Side-chain substitutions in an antibody Fv modelled against a cupin domain

The site on this target, a cupin domain-containing protein from Solirubrobacterales, posed a mixed chemical problem. Flexible, charged side chains lay among nonpolar residues and loops rich in glycine and proline. A binder had to accommodate the charges and cover the nonpolar surface without burying polar groups unpaired. All structures were generated by a model, and every effect on binding was predicted by evaluating those structures, not measured.

Target sequence: MTGFSTVNLLEIEDSTGDRAPGMEARFGRKHLNSRDLGVSLFRYAPNLRSPMAHSHREQEEAYVVVAGSGRVLLDDQVQDLHQWDVVRVAPEIVRAFEAGPNGLDIIAIGGPKPPEGDGVPGTAAWPDAQ

Starting Fv: VH: QVQLQQSGAELMKPGASVKISCKATGYDFEESYVAWVKQRPGHGLEWIGEIASSYGSTNYNEKFKGKATFTADTSSNTAYMQLSSLTSEDSAVYYCARWDFLFYDFDYWGQGTTLTVSS VL: DIQMTQTTSSLSASLGDRVTISCRASQDIGKYRNWYQQKPDGTVKLLIYYEDKLYSGVPSRFSGSGSGTDYSLTISNLEQEDIATYFCQQGSLRPYTFGGGTKLEIK

Binder residues carry the prefix H: (heavy chain) or L: (light chain), and target residues carry none. Numbering runs sequentially along each chain and follows no antibody scheme. Each mutant was made from, and compared with, the parent, meaning the best design up to that point.

L:Gly30His, in CDR-L1, made little difference to the calculation. Glycine had only grazed Thr123, whereas histidine lay against it and formed a hydrogen bond. That bond may have done little more than replace one to water, and the substitution was not kept.

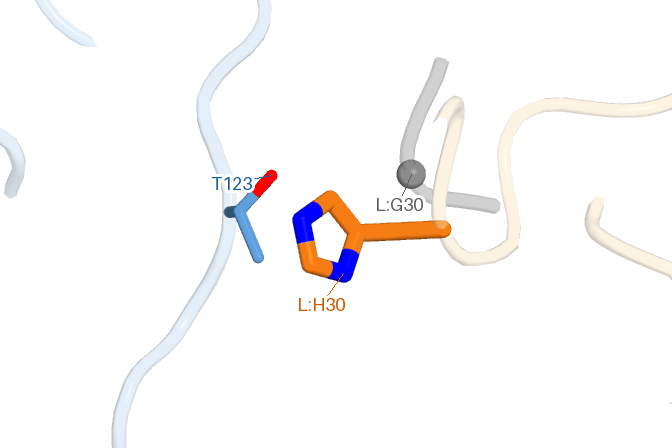
L:Gly30His beside Thr123, with the old side chain in gray, the new one in orange and target residues in blue, as in all close-ups. Dashes in these pictures mark polar contacts in a single prediction; some don't hold up in repeat predictions, and the text doesn't count them.

The calculation disfavored H:Ser57Arg in CDR-H2. Serine had rested on Pro115 and hydrogen-bonded to its backbone, but arginine could not be placed with confidence. A long side chain may have been hard to fit so close to the target loop, although the uncertain geometry left this open. Serine was retained.

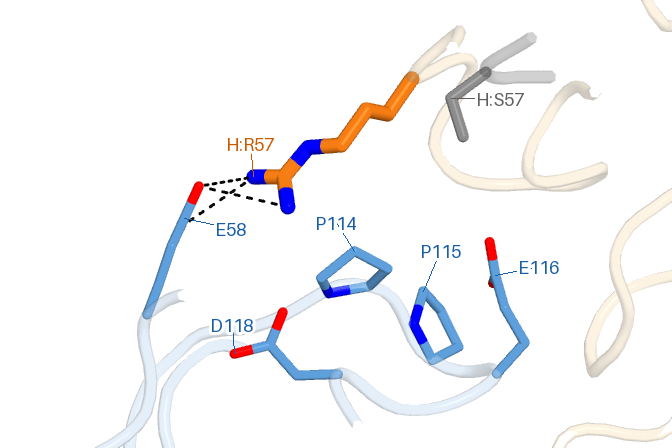
H:Ser57Arg with target residues Glu58, Pro114, Pro115, Glu116 and Asp118.

H:Tyr104Phe, in CDR-H3, was neither favored nor disfavored. Tyrosine had packed against Pro121, and phenylalanine also reached Met52 and Val120. The hydroxyl thus appeared dispensable, but the wider contact of a similarly sized ring brought no clear gain, and the parent was unchanged.

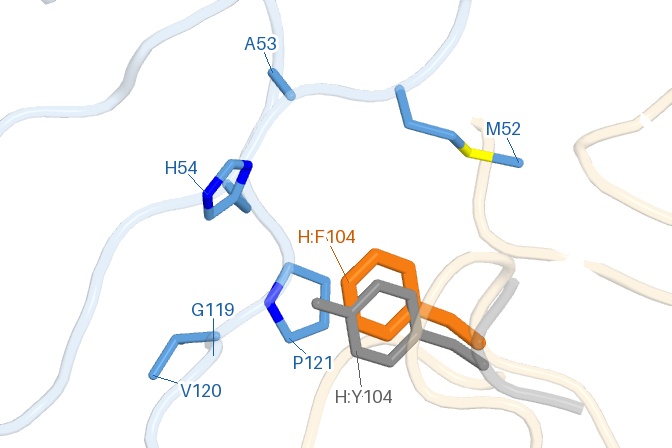
H:Tyr104Phe near Met52, His54, Val120 and Pro121.

H:Phe101Glu, also in CDR-H3, was favored by the calculation. The phenyl ring had lain against Phe27, while the carboxylate formed a salt bridge with Lys113. Elsewhere, H:Tyr55 left Lys113, H:Asn59 packed against Glu116, and L:Arg94 hydrogen-bonded to the Glu116 backbone. Polar pairing with this loop apparently outweighed the lost aromatic contact. This mutant became the parent.

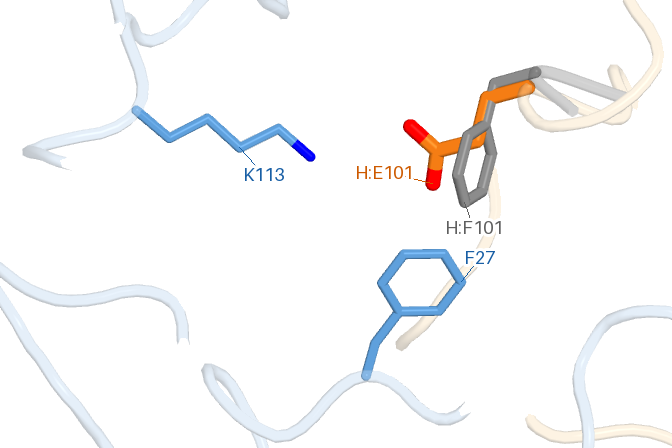
H:Phe101Glu with Phe27 and Lys113.

The calculation also favored H:Tyr104Trp. Where tyrosine had covered Pro121, the indole spanned Met52, His54, Val120 and Pro121, although neighboring H:Phe103 lost contact with Thr16. Since phenylalanine had been neutral, the gain probably came from the larger ring system filling this patch, and not simply from removal of the hydroxyl. Tryptophan was carried forward.

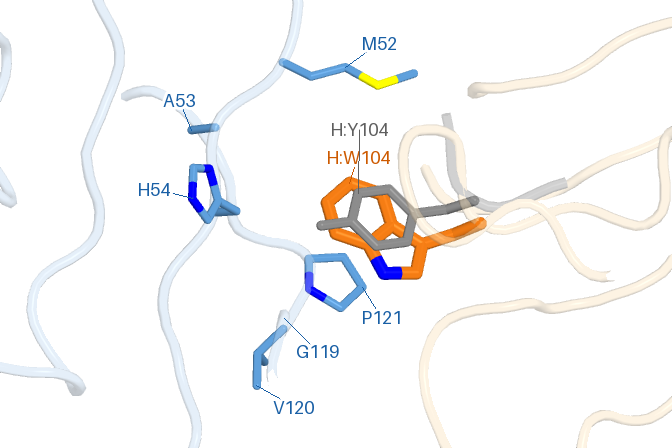
H:Tyr104Trp near Met52, His54, Val120 and Pro121.

H:Ser57Gly was favored and was adopted. The serine's packing and hydrogen bond at Pro115 gave way to slight contact with Pro115 and Glu116, and L:Arg94 lost its bond to the Glu116 backbone. These losses did not explain the gain. Later models showed a backbone-to-backbone hydrogen bond between H:Gly57 and Pro115, which, together with the arginine result, suggested that this position suited a close main-chain approach.

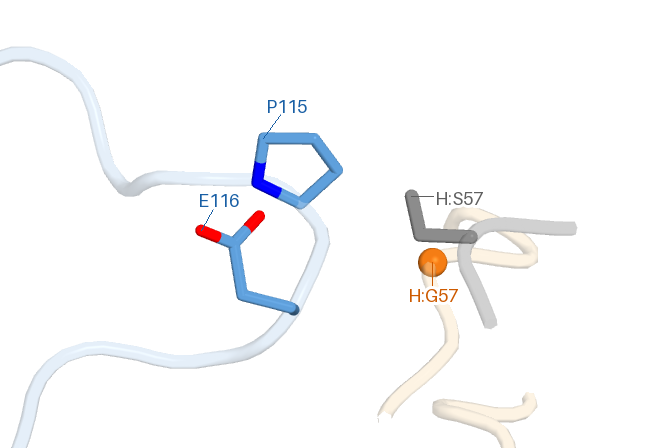
H:Ser57Gly beside Pro115 and Glu116.

H:Tyr33Phe in CDR-H1 and L:Tyr55Phe in CDR-L2, made together, were favored by the calculation. H:Tyr33 had only brushed Lys113, Glu116 and Gly117, whereas phenylalanine settled against the latter two. The ring at L:55 lay on Arg19 both before and after. H:Leu102 exchanged contact with Thr16 for Ala25, and H:Glu31 stopped packing against Lys30. Removing hydroxyls may have lowered the cost of burying the rings, but neither substitution could be credited alone. Both entered the parent.

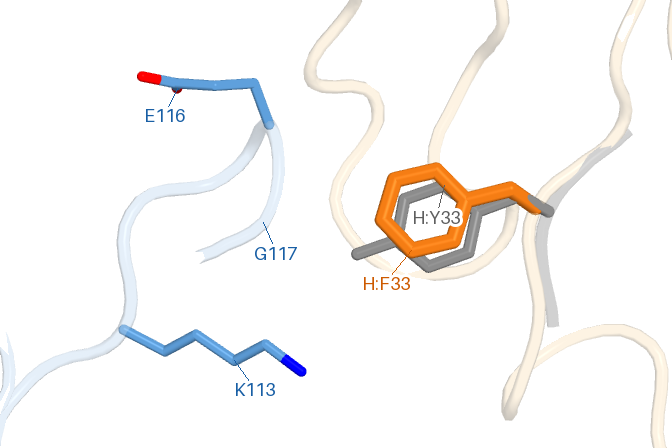
H:Tyr33Phe, one of the paired substitutions, with Lys113, Glu116 and Gly117.

H:Phe103Met, in CDR-H3, was disfavored. Phenylalanine had contacted Thr16, Arg19, Ala20 and Met52 in the parent model. Methionine kept all but Thr16, and H:Leu102 lost Ala25. A flat, rigid ring probably filled this space better than a flexible thioether chain, and phenylalanine stayed.

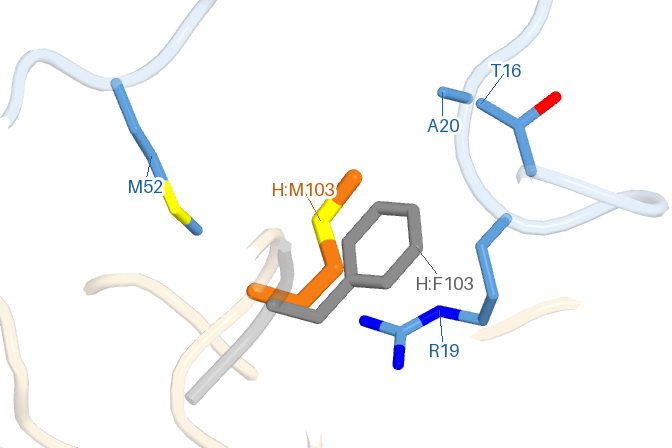
H:Phe103Met among Thr16, Arg19, Ala20 and Met52.

The calculation was indifferent to H:Glu31Asp in CDR-H1. Both residues formed a salt bridge with Lys30, whose flexible side chain could presumably meet a carboxylate at either length. The parent kept glutamate.

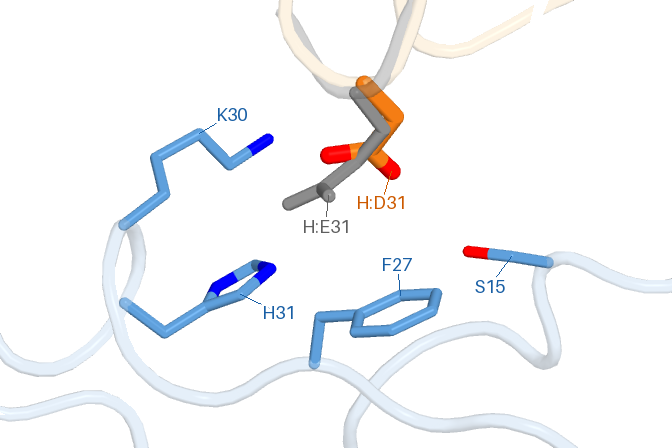
H:Glu31Asp near Ser15, Phe27, Lys30 and His31.

The reversion H:Trp104Tyr was disfavored by the calculation. Tryptophan had covered Gly119, Val120 and Pro121 in this parent, but tyrosine reached only Pro121. Backbone hydrogen bonds were also lost, from H:Gly57 to Pro115 and from H:Glu101 to Asp118 and Gly119. Gains elsewhere, including a salt bridge from H:Asp100 to Arg19, did not compensate. The indole may therefore have helped seat the whole target loop, and it was retained.

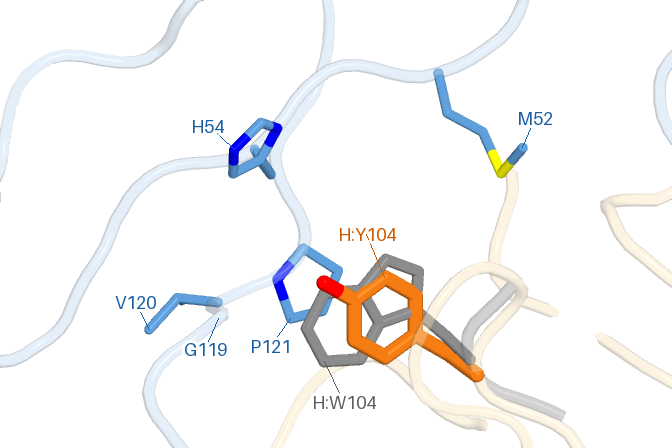
H:Trp104Tyr with Met52, His54, Gly119, Val120 and Pro121.

H:Glu101Pro was strongly disfavored. Glutamate had paired with Lys113 and hydrogen-bonded to the backbone of Asp118 and Gly119, whereas proline made no persistent contact with the target. H:Leu102 also shifted from Ala25 to Thr16. Proline offered no substitute for the carboxylate and may have distorted CDR-H3 as well. The mutant was discarded.

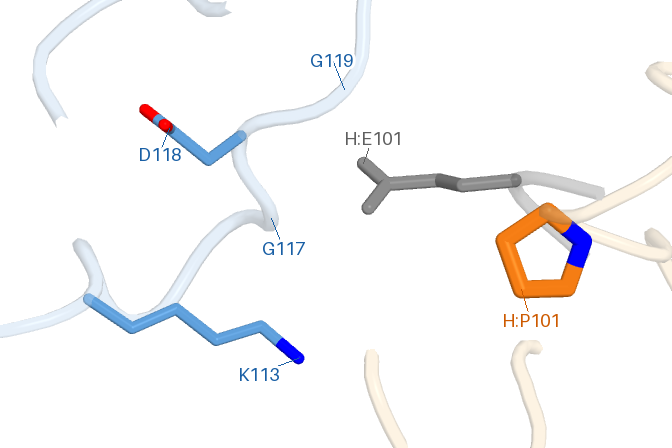
H:Glu101Pro beside Lys113, Gly117, Asp118 and Gly119.

The calculation disfavored L:Tyr50Asp in CDR-L2. Tyrosine had packed against Pro51 and Met52 and hydrogen-bonded to the Pro51 backbone. Aspartate held no stable contact, while L:Tyr49 lost Met52 and H:Leu102 lost Ala25. A short, charged side chain seemed poorly matched to this nonpolar surface, and tyrosine remained.

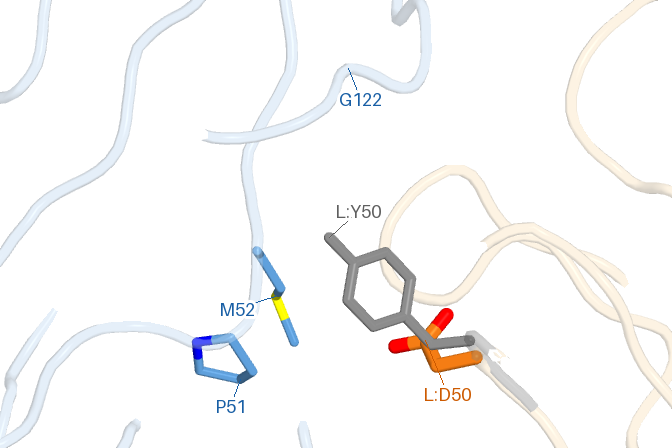
L:Tyr50Asp near Pro51, Met52 and Gly122.

H:Ser54Tyr, in CDR-H2, was favored. Serine had made no lasting contact, whereas tyrosine lay against Lys30, plausibly covering its aliphatic portion. The gain came despite an approach of H:Asp28 to the like-charged Glu13 and the loss of contacts between H:Glu101 and Lys113, H:Leu102 and Ala25, and L:Tyr49 and the Arg19 backbone. This mutant became the parent.

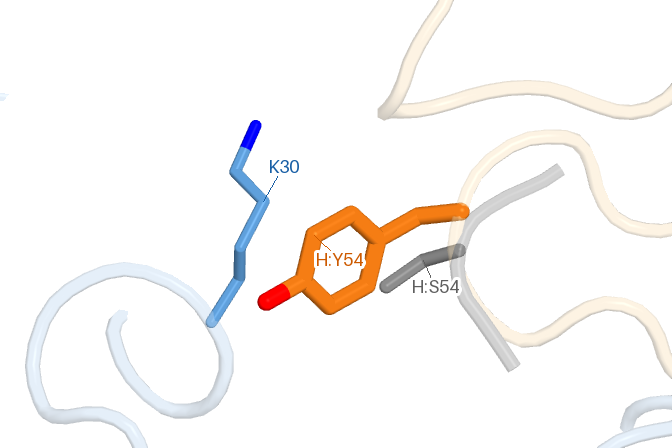
H:Ser54Tyr beside Lys30.

H:Tyr54Arg combined with H:Tyr55Thr, both in CDR-H2, left the prediction about level. Arginine packed against Lys30 as tyrosine had. Threonine gave up the contact of H:Tyr55 with Arg29, but kept Pro115 and hydrogen-bonded to its backbone. H:Glu30 and H:Glu31 lost their salt bridges with Lys30, while H:Glu101 regained Lys113, H:Asp28 moved away from Glu13, and hydrogen bonds formed from H:Glu31 to Ser15 and from L:Ser56 to Asp18. These changes may have offset one another, and the effects of the individual substitutions were unresolved. Neither was kept.

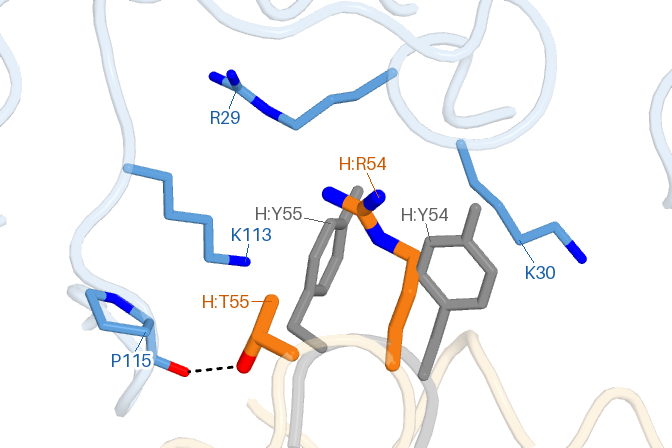
H:Tyr54Arg and H:Tyr55Thr with Arg29, Lys30, Lys113 and Pro115.

The best design overall carried H:Tyr33Phe, H:Ser54Tyr, H:Ser57Gly, H:Phe101Glu, H:Tyr104Trp and L:Tyr55Phe. The calculation strongly favored it over the starting Fv, and its interface was predicted with confidence.

Final Fv: VH: QVQLQQSGAELMKPGASVKISCKATGYDFEESFVAWVKQRPGHGLEWIGEIASYYGGTNYNEKFKGKATFTADTSSNTAYMQLSSLTSEDSAVYYCARWDELFWDFDYWGQGTTLTVSS VL: DIQMTQTTSSLSASLGDRVTISCRASQDIGKYRNWYQQKPDGTVKLLIYYEDKLFSGVPSRFSGSGSGTDYSLTISNLEQEDIATYFCQQGSLRPYTFGGGTKLEIK

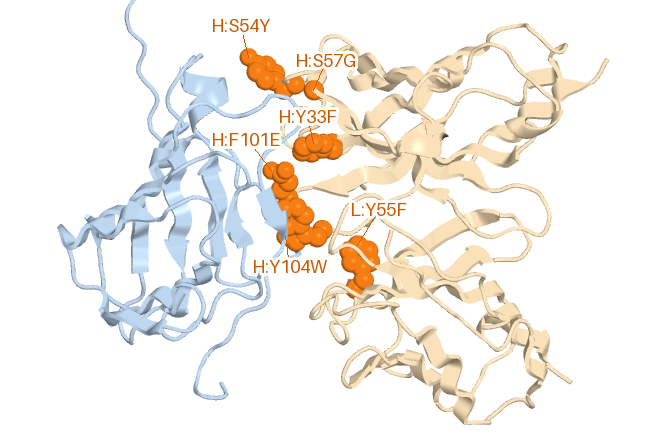
The final complex, with the target in pale blue, the binder in pale orange and side chains that differ from the start as orange spheres.

Taken together, the predictions favored an aromatic center with acidic groups around it. They preferred tryptophan at H:104 over Met52, His54, Val120 and Pro121, phenylalanine at H:103 against Arg19, Ala20 and Met52, and tyrosine at L:50 beside Pro51 and Met52. Glutamate suited H:101, where its hydrogen bonds to the Asp118 and Gly119 backbone persisted in the final model without the Lys113 salt bridge. Glycine was preferred at H:57 next to Pro115, and tyrosine over serine at H:54 against Lys30. Phenylalanines at H:33 and L:55 were supported only as a pair.

In the final model, Lys30 paired with H:Asp28, H:Glu30 and H:Glu31, the last of which could equally be aspartate. Arg19 paired with H:Asp105 and H:Asp107, while H:Leu102, L:Tyr32 and L:Tyr49 added packing. Apart from H:31, these positions were not varied. The predictions argued against arginine at H:57, methionine at H:103, a smaller ring at H:104, aspartate at L:50 and, most strongly, proline at H:101.